# Tuning a minibinder against a PadR family regulator

The target is a PadR family transcriptional regulator from Actinomycetes.

Target sequence: MEPLGRIGGATVDVLEVLLGSDQPRWGLEIIKLTGRPSGSVYPLLDRLERAGWVTSSWDDDSERRGPRRRMYVLTPDGAREAVKVCAKAAGRAGRRTRSTPATRPEVAR

Starting binder sequence: QKRRKKLAKKFKKLFKKYKKKAPKLKKIFDKFDKAVDKVVEKPDDNDSIMAEFFSLLSQAIIEAPEDEEKLEELLHEAAAEFIELLNEFLQ

Modelled complex:
Amino acid sequence: MEPLGRIGGATVDVLEVLLGSDQPRWGLEIIKLTGRPSGSVYPLLDRLERAGWVTSSWDDDSERRGPRRRMYVLTPDGAREAVKVCAKAAGRAGRRTRSTPATRPEVAR
Amino acid sequence: QKRRKKLAKKFKKLFKKYKKKAPKLKKIFDKFDKAVDKVVEKPDDNDSIMAEFFSLLSQAIIEAPEDEEKLEELLHEAAAEFIELLNEFLQ
Repeated sequence: MEPLGRIGGATVDVLEVLLGSDQPRWGLEIIKLTGRPSGSVYPLLDRLERAGWVTSSWDDDSERRGPRRRMYVLTPDGAREAVKVCAKAAGRAGRRTRSTPATRPEVAR
Repeated sequence: QKRRKKLAKKFKKLFKKYKKKAPKLKKIFDKFDKAVDKVVEKPDDNDSIMAEFFSLLSQAIIEAPEDEEKLEELLHEAAAEFIELLNEFLQ
């Protein structure tokens, strides 16, 4: 499995949707659940699949007439790494520094 | 270079298939045909050309009429087939 390089907010959002799913997800469903544009989500899904984080398959069990649906699911390795990525993002988003500042105007420097 | 020409032929077959299935989207898929020609001419600029493809795809999905559910689903099927071919090329 290859590393992704830079991890943006759209990538975190997609990974969170896939981590929260116990079943494969249709690409349009991922777009709707993340609220991200298809132009952001489809390149992310492509990168994730090429890097081995995600696999996809056609929904051949559908008895629905009409266009086929492509379903996406995290690989086991992808799920383990996605947990790390999403936990790191949540920590950065939810906390600010509460430690004593190194610089204070009232304290001699 | 020979892999890029083979990929280009596969993309053009894909676009022709969907232009027949959804004539309302012909203008968008004609833009895809032109984008494929650029890929063949500039083999070392993959990231820029692929970004153009995904941008055109996003535009097509946004412009799909909301009251034509099968048309929207067809666009997402085409998107998935496009990505499948892209993965084959980049492996």

All structures and outcomes here are computed predictions, and none has been checked by experiment.

## Binder helix 3 near target Asp46

What does M50R do, given that Met50 on binder helix 3 has no lasting contact with the target? The variant is predicted to bind far more tightly and becomes the parent, the design on which further mutations are made. Binder Arg50 forms a salt bridge with target Asp46 and lies against the target's own Arg50. The new charge pair probably outweighs any repulsion between the arginines.

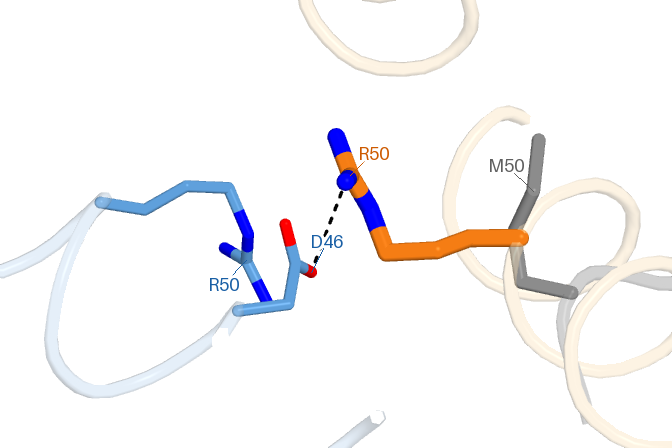
M50R is shown with the old side chain in gray, the new one in orange, and target Asp46 and Arg50 in blue. Each close-up shows one of several predicted models, with close polar atoms joined by dashes; only those that persist from model to model count as bonds in the text.

## The target's Arg68 loop and Tyr42 helix

On binder helix 4, Glu77 and Glu81 both touch target Trp58 and form salt bridges with target Arg68. Glu77 also meets target Pro67 and hydrogen-bonds to the Arg68 backbone. How does E77Y+E81M fare? It brings a large predicted loss. Both new side chains keep their packing partners, but the salt bridges and hydrogen bond vanish, suggesting that this loop needs charge pairing as well as contact.

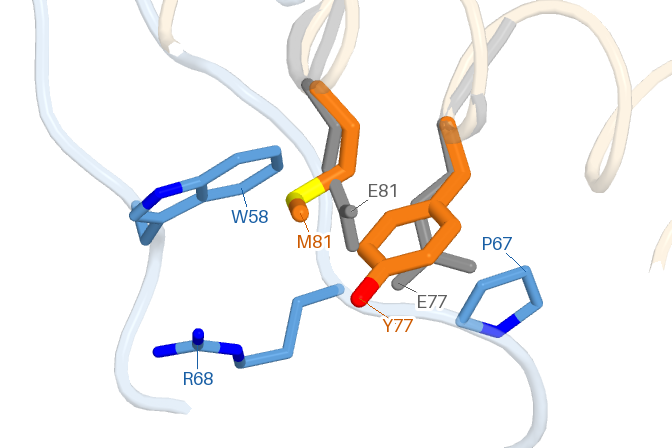
E77Y+E81M is shown with target Trp58, Pro67 and Arg68.

Binder Phe54 rests on target Tyr42, Pro43 and Asp46, while binder Ala80 sits against target Trp58 and Arg70. What follows from F54N+A80L? The pair is expected to reduce affinity greatly, and no reliable bound structure emerges. Losing the ring or crowding the alanine's site could each be responsible.

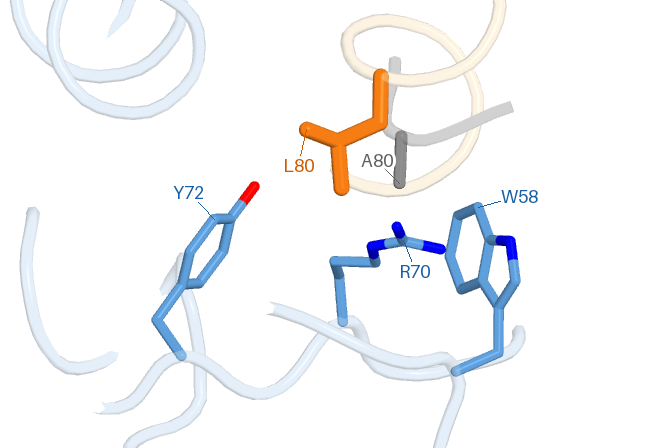
A80L is shown with target Trp58, Arg70 and Tyr72.

What about E73G+E81P? Binder Glu73 touches target Trp26 and Pro67 and pairs with Arg69, while binder Glu81 engages target Trp58 and Arg68. This variant is predicted to bind much worse. Its placement is uncertain, so contacts offer no explanation, but glycine and proline both tend to destabilize helices, and two acids facing a basic loop are gone.

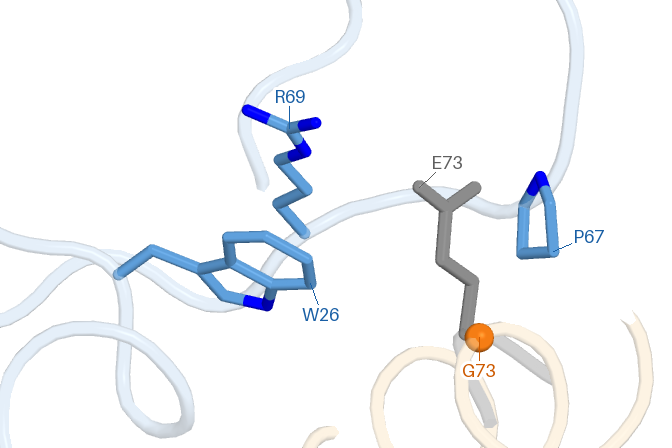
E73G, overlaid on the parent's pose, is shown with target Trp26, Pro67 and Arg69.

Binder Arg50 pairs with target Asp46, and binder Phe54 covers target Tyr42, Pro43 and Asp46. How does R50Q+F54W compare with the parent? It is predicted to bind far more weakly. The tryptophan keeps the phenylalanine's partners, but the glutamine makes no stable contact. The missing salt bridge is a likely cause, though the larger ring may contribute.

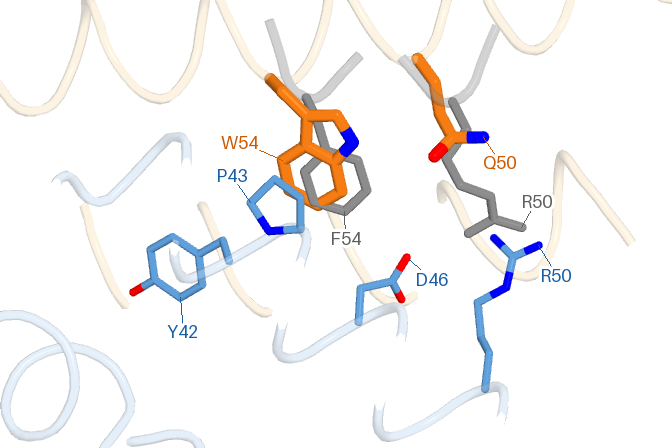
R50Q+F54W is shown with target Tyr42, Pro43, Asp46 and Arg50.

What does E77Y do alone, at the binder glutamate that touches target Trp58 and Pro67 and bonds to Arg68? It is predicted to diminish binding sharply. The tyrosine lies against target Trp26, Pro67, Arg68 and Arg69 and hydrogen-bonds to Arg69. These contacts apparently cannot replace the glutamate's bonds to Arg68, and binder Glu73 also loses its salt bridge to target Arg69.

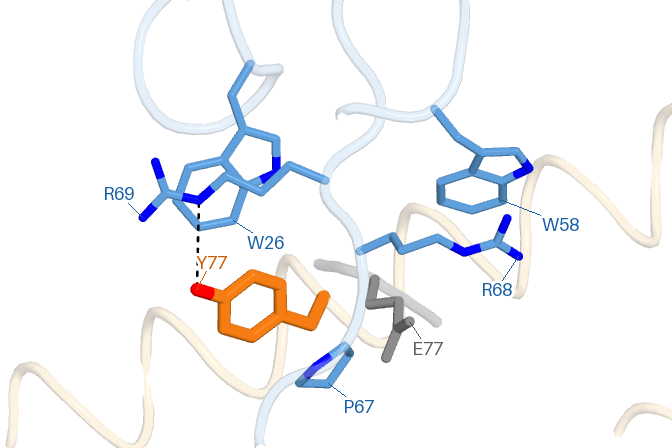
E77Y is shown with target Trp26, Trp58, Pro67, Arg68 and Arg69.

## Around target Ser38, Asp46 and Pro67

Binder Ile61 contacts target Ser38 and Tyr42, and binder Glu84 hydrogen-bonds to target Trp58 and pairs with Arg70. What is the effect of I61E+E84D? The result is a predicted loss. Binder Glu61 hydrogen-bonds to target Ser38, but both it and binder Leu57 part from target Tyr42. Binder Asp84 keeps only the salt bridge. Reduced nonpolar cover of the tyrosine may be the cost.

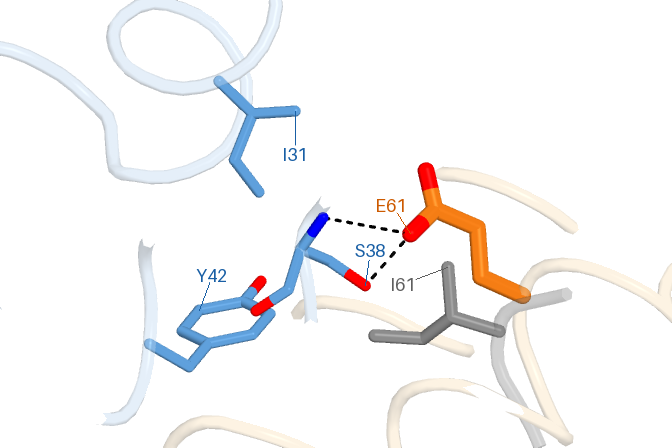
I61E is shown with target Ile31, Ser38 and Tyr42.

On binder helix 4, Asn87 hydrogen-bonds to target Asp46 and leans on target Arg50. How does N87E fare? It is expected to reduce affinity severely. No dependable complex is modelled, but a plausible reason is that glutamate replaces a hydrogen-bond donor with a negative charge beside the target's aspartate.

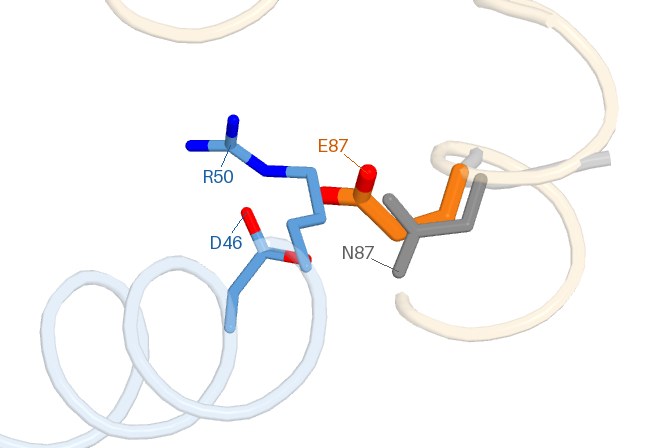
N87E, overlaid on the parent's pose, is shown with target Asp46 and Arg50.

What happens with R50W+S58L, where binder Arg50 pairs with target Asp46 and binder Ser58 only grazes target Gly39? The predicted loss is large, and the binder cannot be placed with confidence. Tryptophan cannot form the salt bridge, and leucine may crowd the target backbone, but this trial does not separate the two.

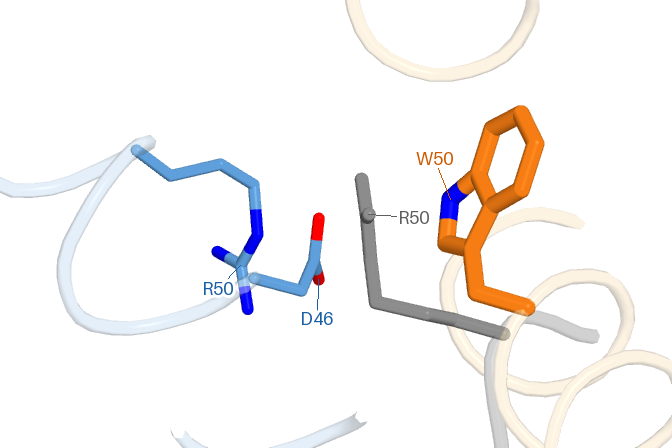
R50W, overlaid on the parent's pose, is shown with target Asp46 and Arg50.

Leu74 on binder helix 4 rests against target Pro67. What does L74A do? Predicted binding is about the same, and the parent keeps its leucine. Alanine only brushes the proline, so this contact seems to contribute little.

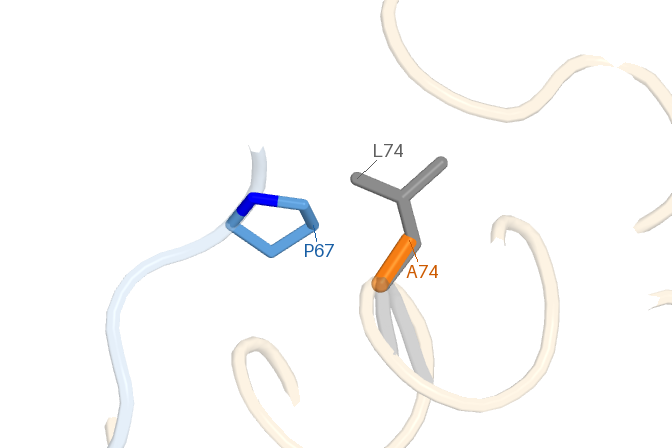
L74A is shown with target Pro67.

How does R50W+S58E fare, again changing the binder's partner for target Asp46 and its serine near target Gly39? It is predicted to bind more weakly than the parent. Binder Trp50 lies on target Pro43 and Asp46, and binder Glu58 hydrogen-bonds to target Ser38 and the Gly39 backbone. These gains may only partly offset the lost salt bridge and the withdrawal of binder Ile61 from target Ser38 and Tyr42.

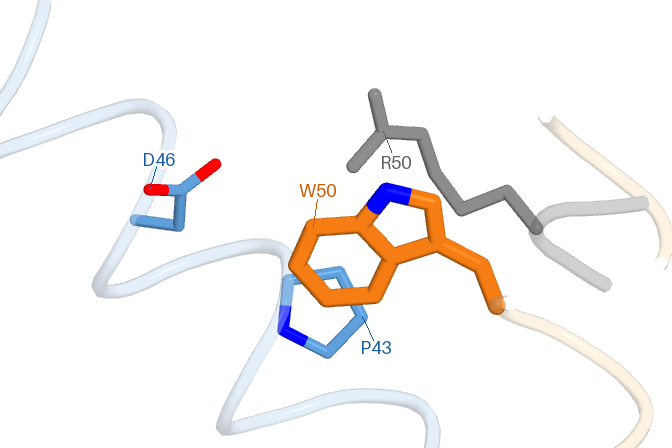
R50W is shown with target Pro43 and Asp46, with the parent overlaid on the new pose.

Binder Leu57 touches target Tyr42, two helical turns from where binder Arg50 pairs with target Asp46. What comes of R50N+L57F? The mutations are predicted to diminish binding greatly. The asparagine finds no lasting partner, the phenylalanine merely skims target Ser38, and binder Ile61 loses its contacts. Both the missing charge and the poorer packing around target Tyr42 could matter.

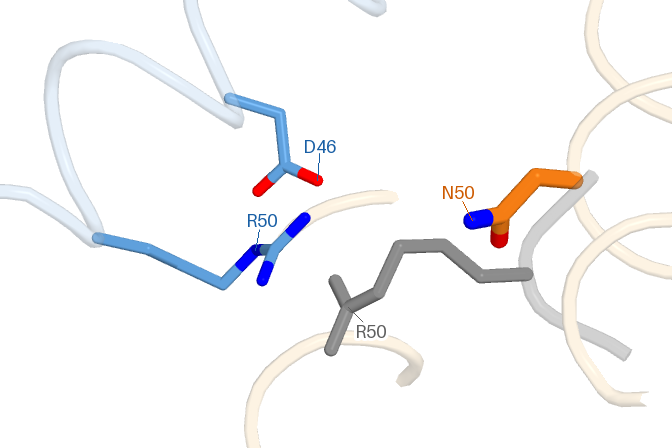
R50N is shown with target Asp46 and Arg50.

## Around target Tyr42 and Trp58

What does F54N do by itself, at the binder ring covering target Tyr42, Pro43 and Asp46? It is predicted to bind much worse. Asparagine still touches Pro43 and gains a hydrogen bond to Asp46, but neither it nor binder Leu57 holds contact with Tyr42. A small polar group seems a poor substitute for a broad nonpolar face.

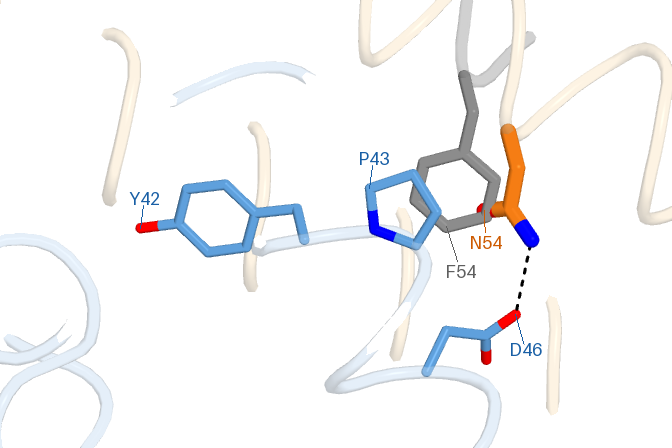
F54N is shown with target Tyr42, Pro43 and Asp46.

And E84D alone, where binder Glu84 bonds to target Trp58 and Arg70? Predicted affinity is essentially unchanged, and the parent stays. Aspartate keeps the Arg70 salt bridge and drops the Trp58 hydrogen bond, which therefore looks dispensable. This points to I61E as the likelier source of the loss with I61E+E84D.

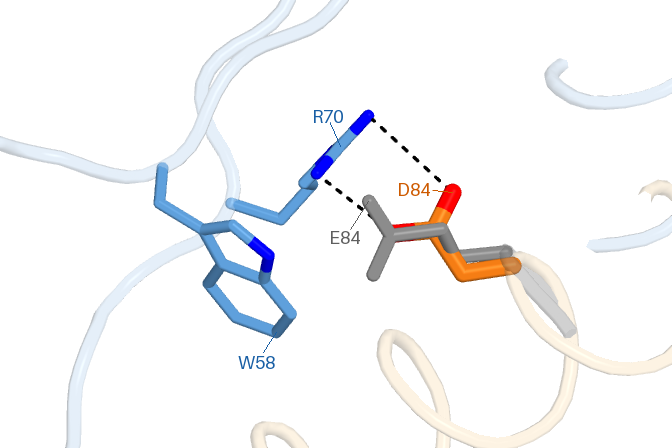
E84D is shown with target Trp58 and Arg70.

Binder Phe54 sits on the target's Tyr42 helix, and binder Glu77 holds the side chain and backbone of target Arg68. How does F54D+E77D compare? It gives a large predicted loss, with no trustworthy bound arrangement. Binder Asp54 would put an acid near target Asp46, and binder Asp77 may be too short to keep both bonds, though their separate effects are unknown.

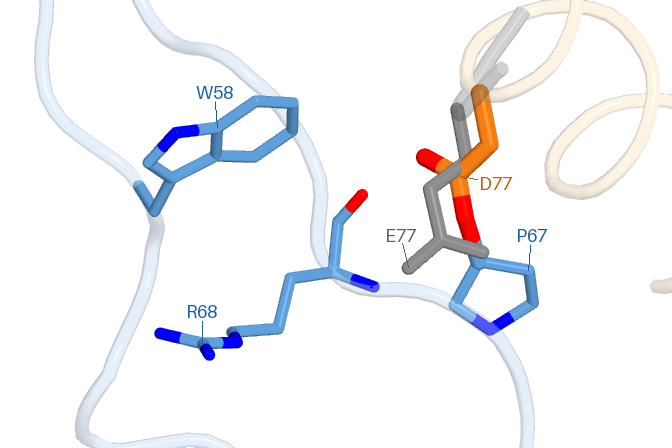
E77D is shown with target Trp58, Pro67 and Arg68.

What about F54R, which puts a positive charge where the binder's ring meets target Tyr42, Pro43 and Asp46? This variant is predicted to bind far more weakly, and its position on the target is unresolved. Although arginine could in principle pair with Asp46, the site appears to need nonpolar packing more.

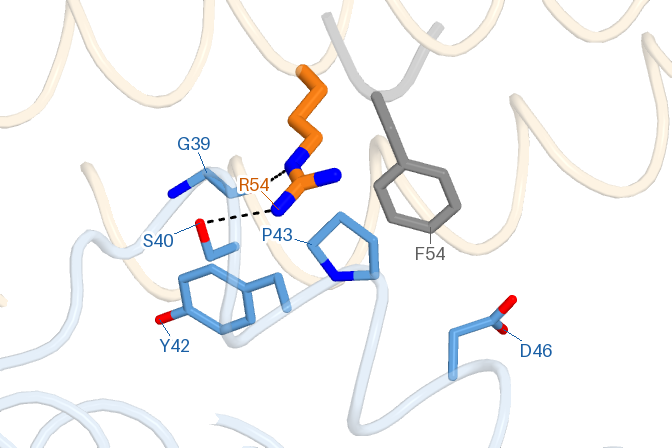
F54R is shown with target Gly39, Ser40, Tyr42, Pro43 and Asp46.

Binder Glu72 touches target Leu28 and pairs with Lys32, while binder Glu84 bonds to target Trp58 and Arg70. What does E72W+E84I do? Expected affinity hardly moves, so the parent is retained. Binder Trp72 makes no persistent contact, and binder Ile84 nestles against target Trp58 and Arg70. Either both salt bridges matter little or the new packing compensates.

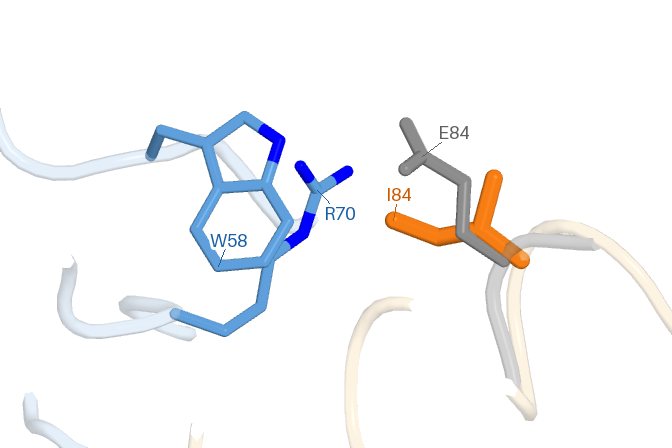
E84I is shown with target Trp58 and Arg70.

How does I61F+E72V fare, given that binder Ile61 contacts target Ser38 and Tyr42, and binder Glu72 contacts target Leu28 and Lys32? The pair is predicted to boost binding, and this variant becomes the parent. Binder Phe61 keeps the isoleucine's partners, while binder Val72 has no stable target contact. The aromatic ring plausibly fits better against Tyr42, but neither mutation is tested alone.

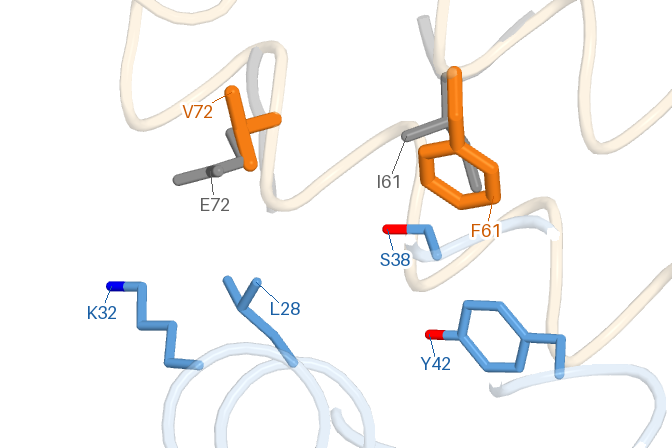
I61F+E72V is shown with target Leu28, Lys32, Ser38 and Tyr42.

## The whole interface

The best design overall carries M50R+I61F+E72V and is predicted to bind far more tightly than the start.

Final binder sequence: QKRRKKLAKKFKKLFKKYKKKAPKLKKIFDKFDKAVDKVVEKPDDNDSIRAEFFSLLSQAFIEAPEDEEKLVELLHEAAAEFIELLNEFLQ

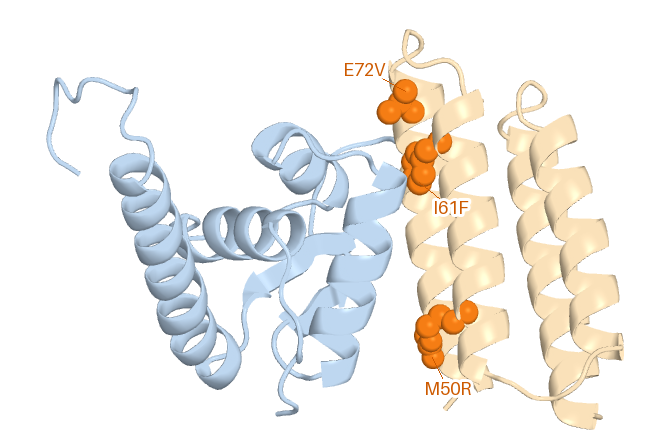
The final complex is shown with the target in pale blue, the binder in pale orange, and the side chains that differ from the start as orange spheres.

The predictions favor a binder that covers target Tyr42 with nonpolar side chains and matches the charged residues nearby. On binder helix 3, that means arginine at 50 to pair with target Asp46, phenylalanine at 54, and a hydrophobic residue at 61, where phenylalanine does best in the company of Val72. On binder helix 4, it means glutamate at 77 for target Arg68 and asparagine at 87 for target Asp46. Binder His76, Ala80 and Glu81 also line the modelled interface, though no trial isolates them. Binder positions 72, 74 and 84 appear more tolerant.

The predictions disfavor small polar or charged residues at binder position 54, an acid at 87 and probably at 61, and trading the salt bridges at 50 or 77 for aromatic bulk. Glycine and proline within helix 4 also look best avoided. Extra hydrogen bonds are not expected to make up for lost packing on target Tyr42 or lost charge pairing with target Asp46 and Arg68.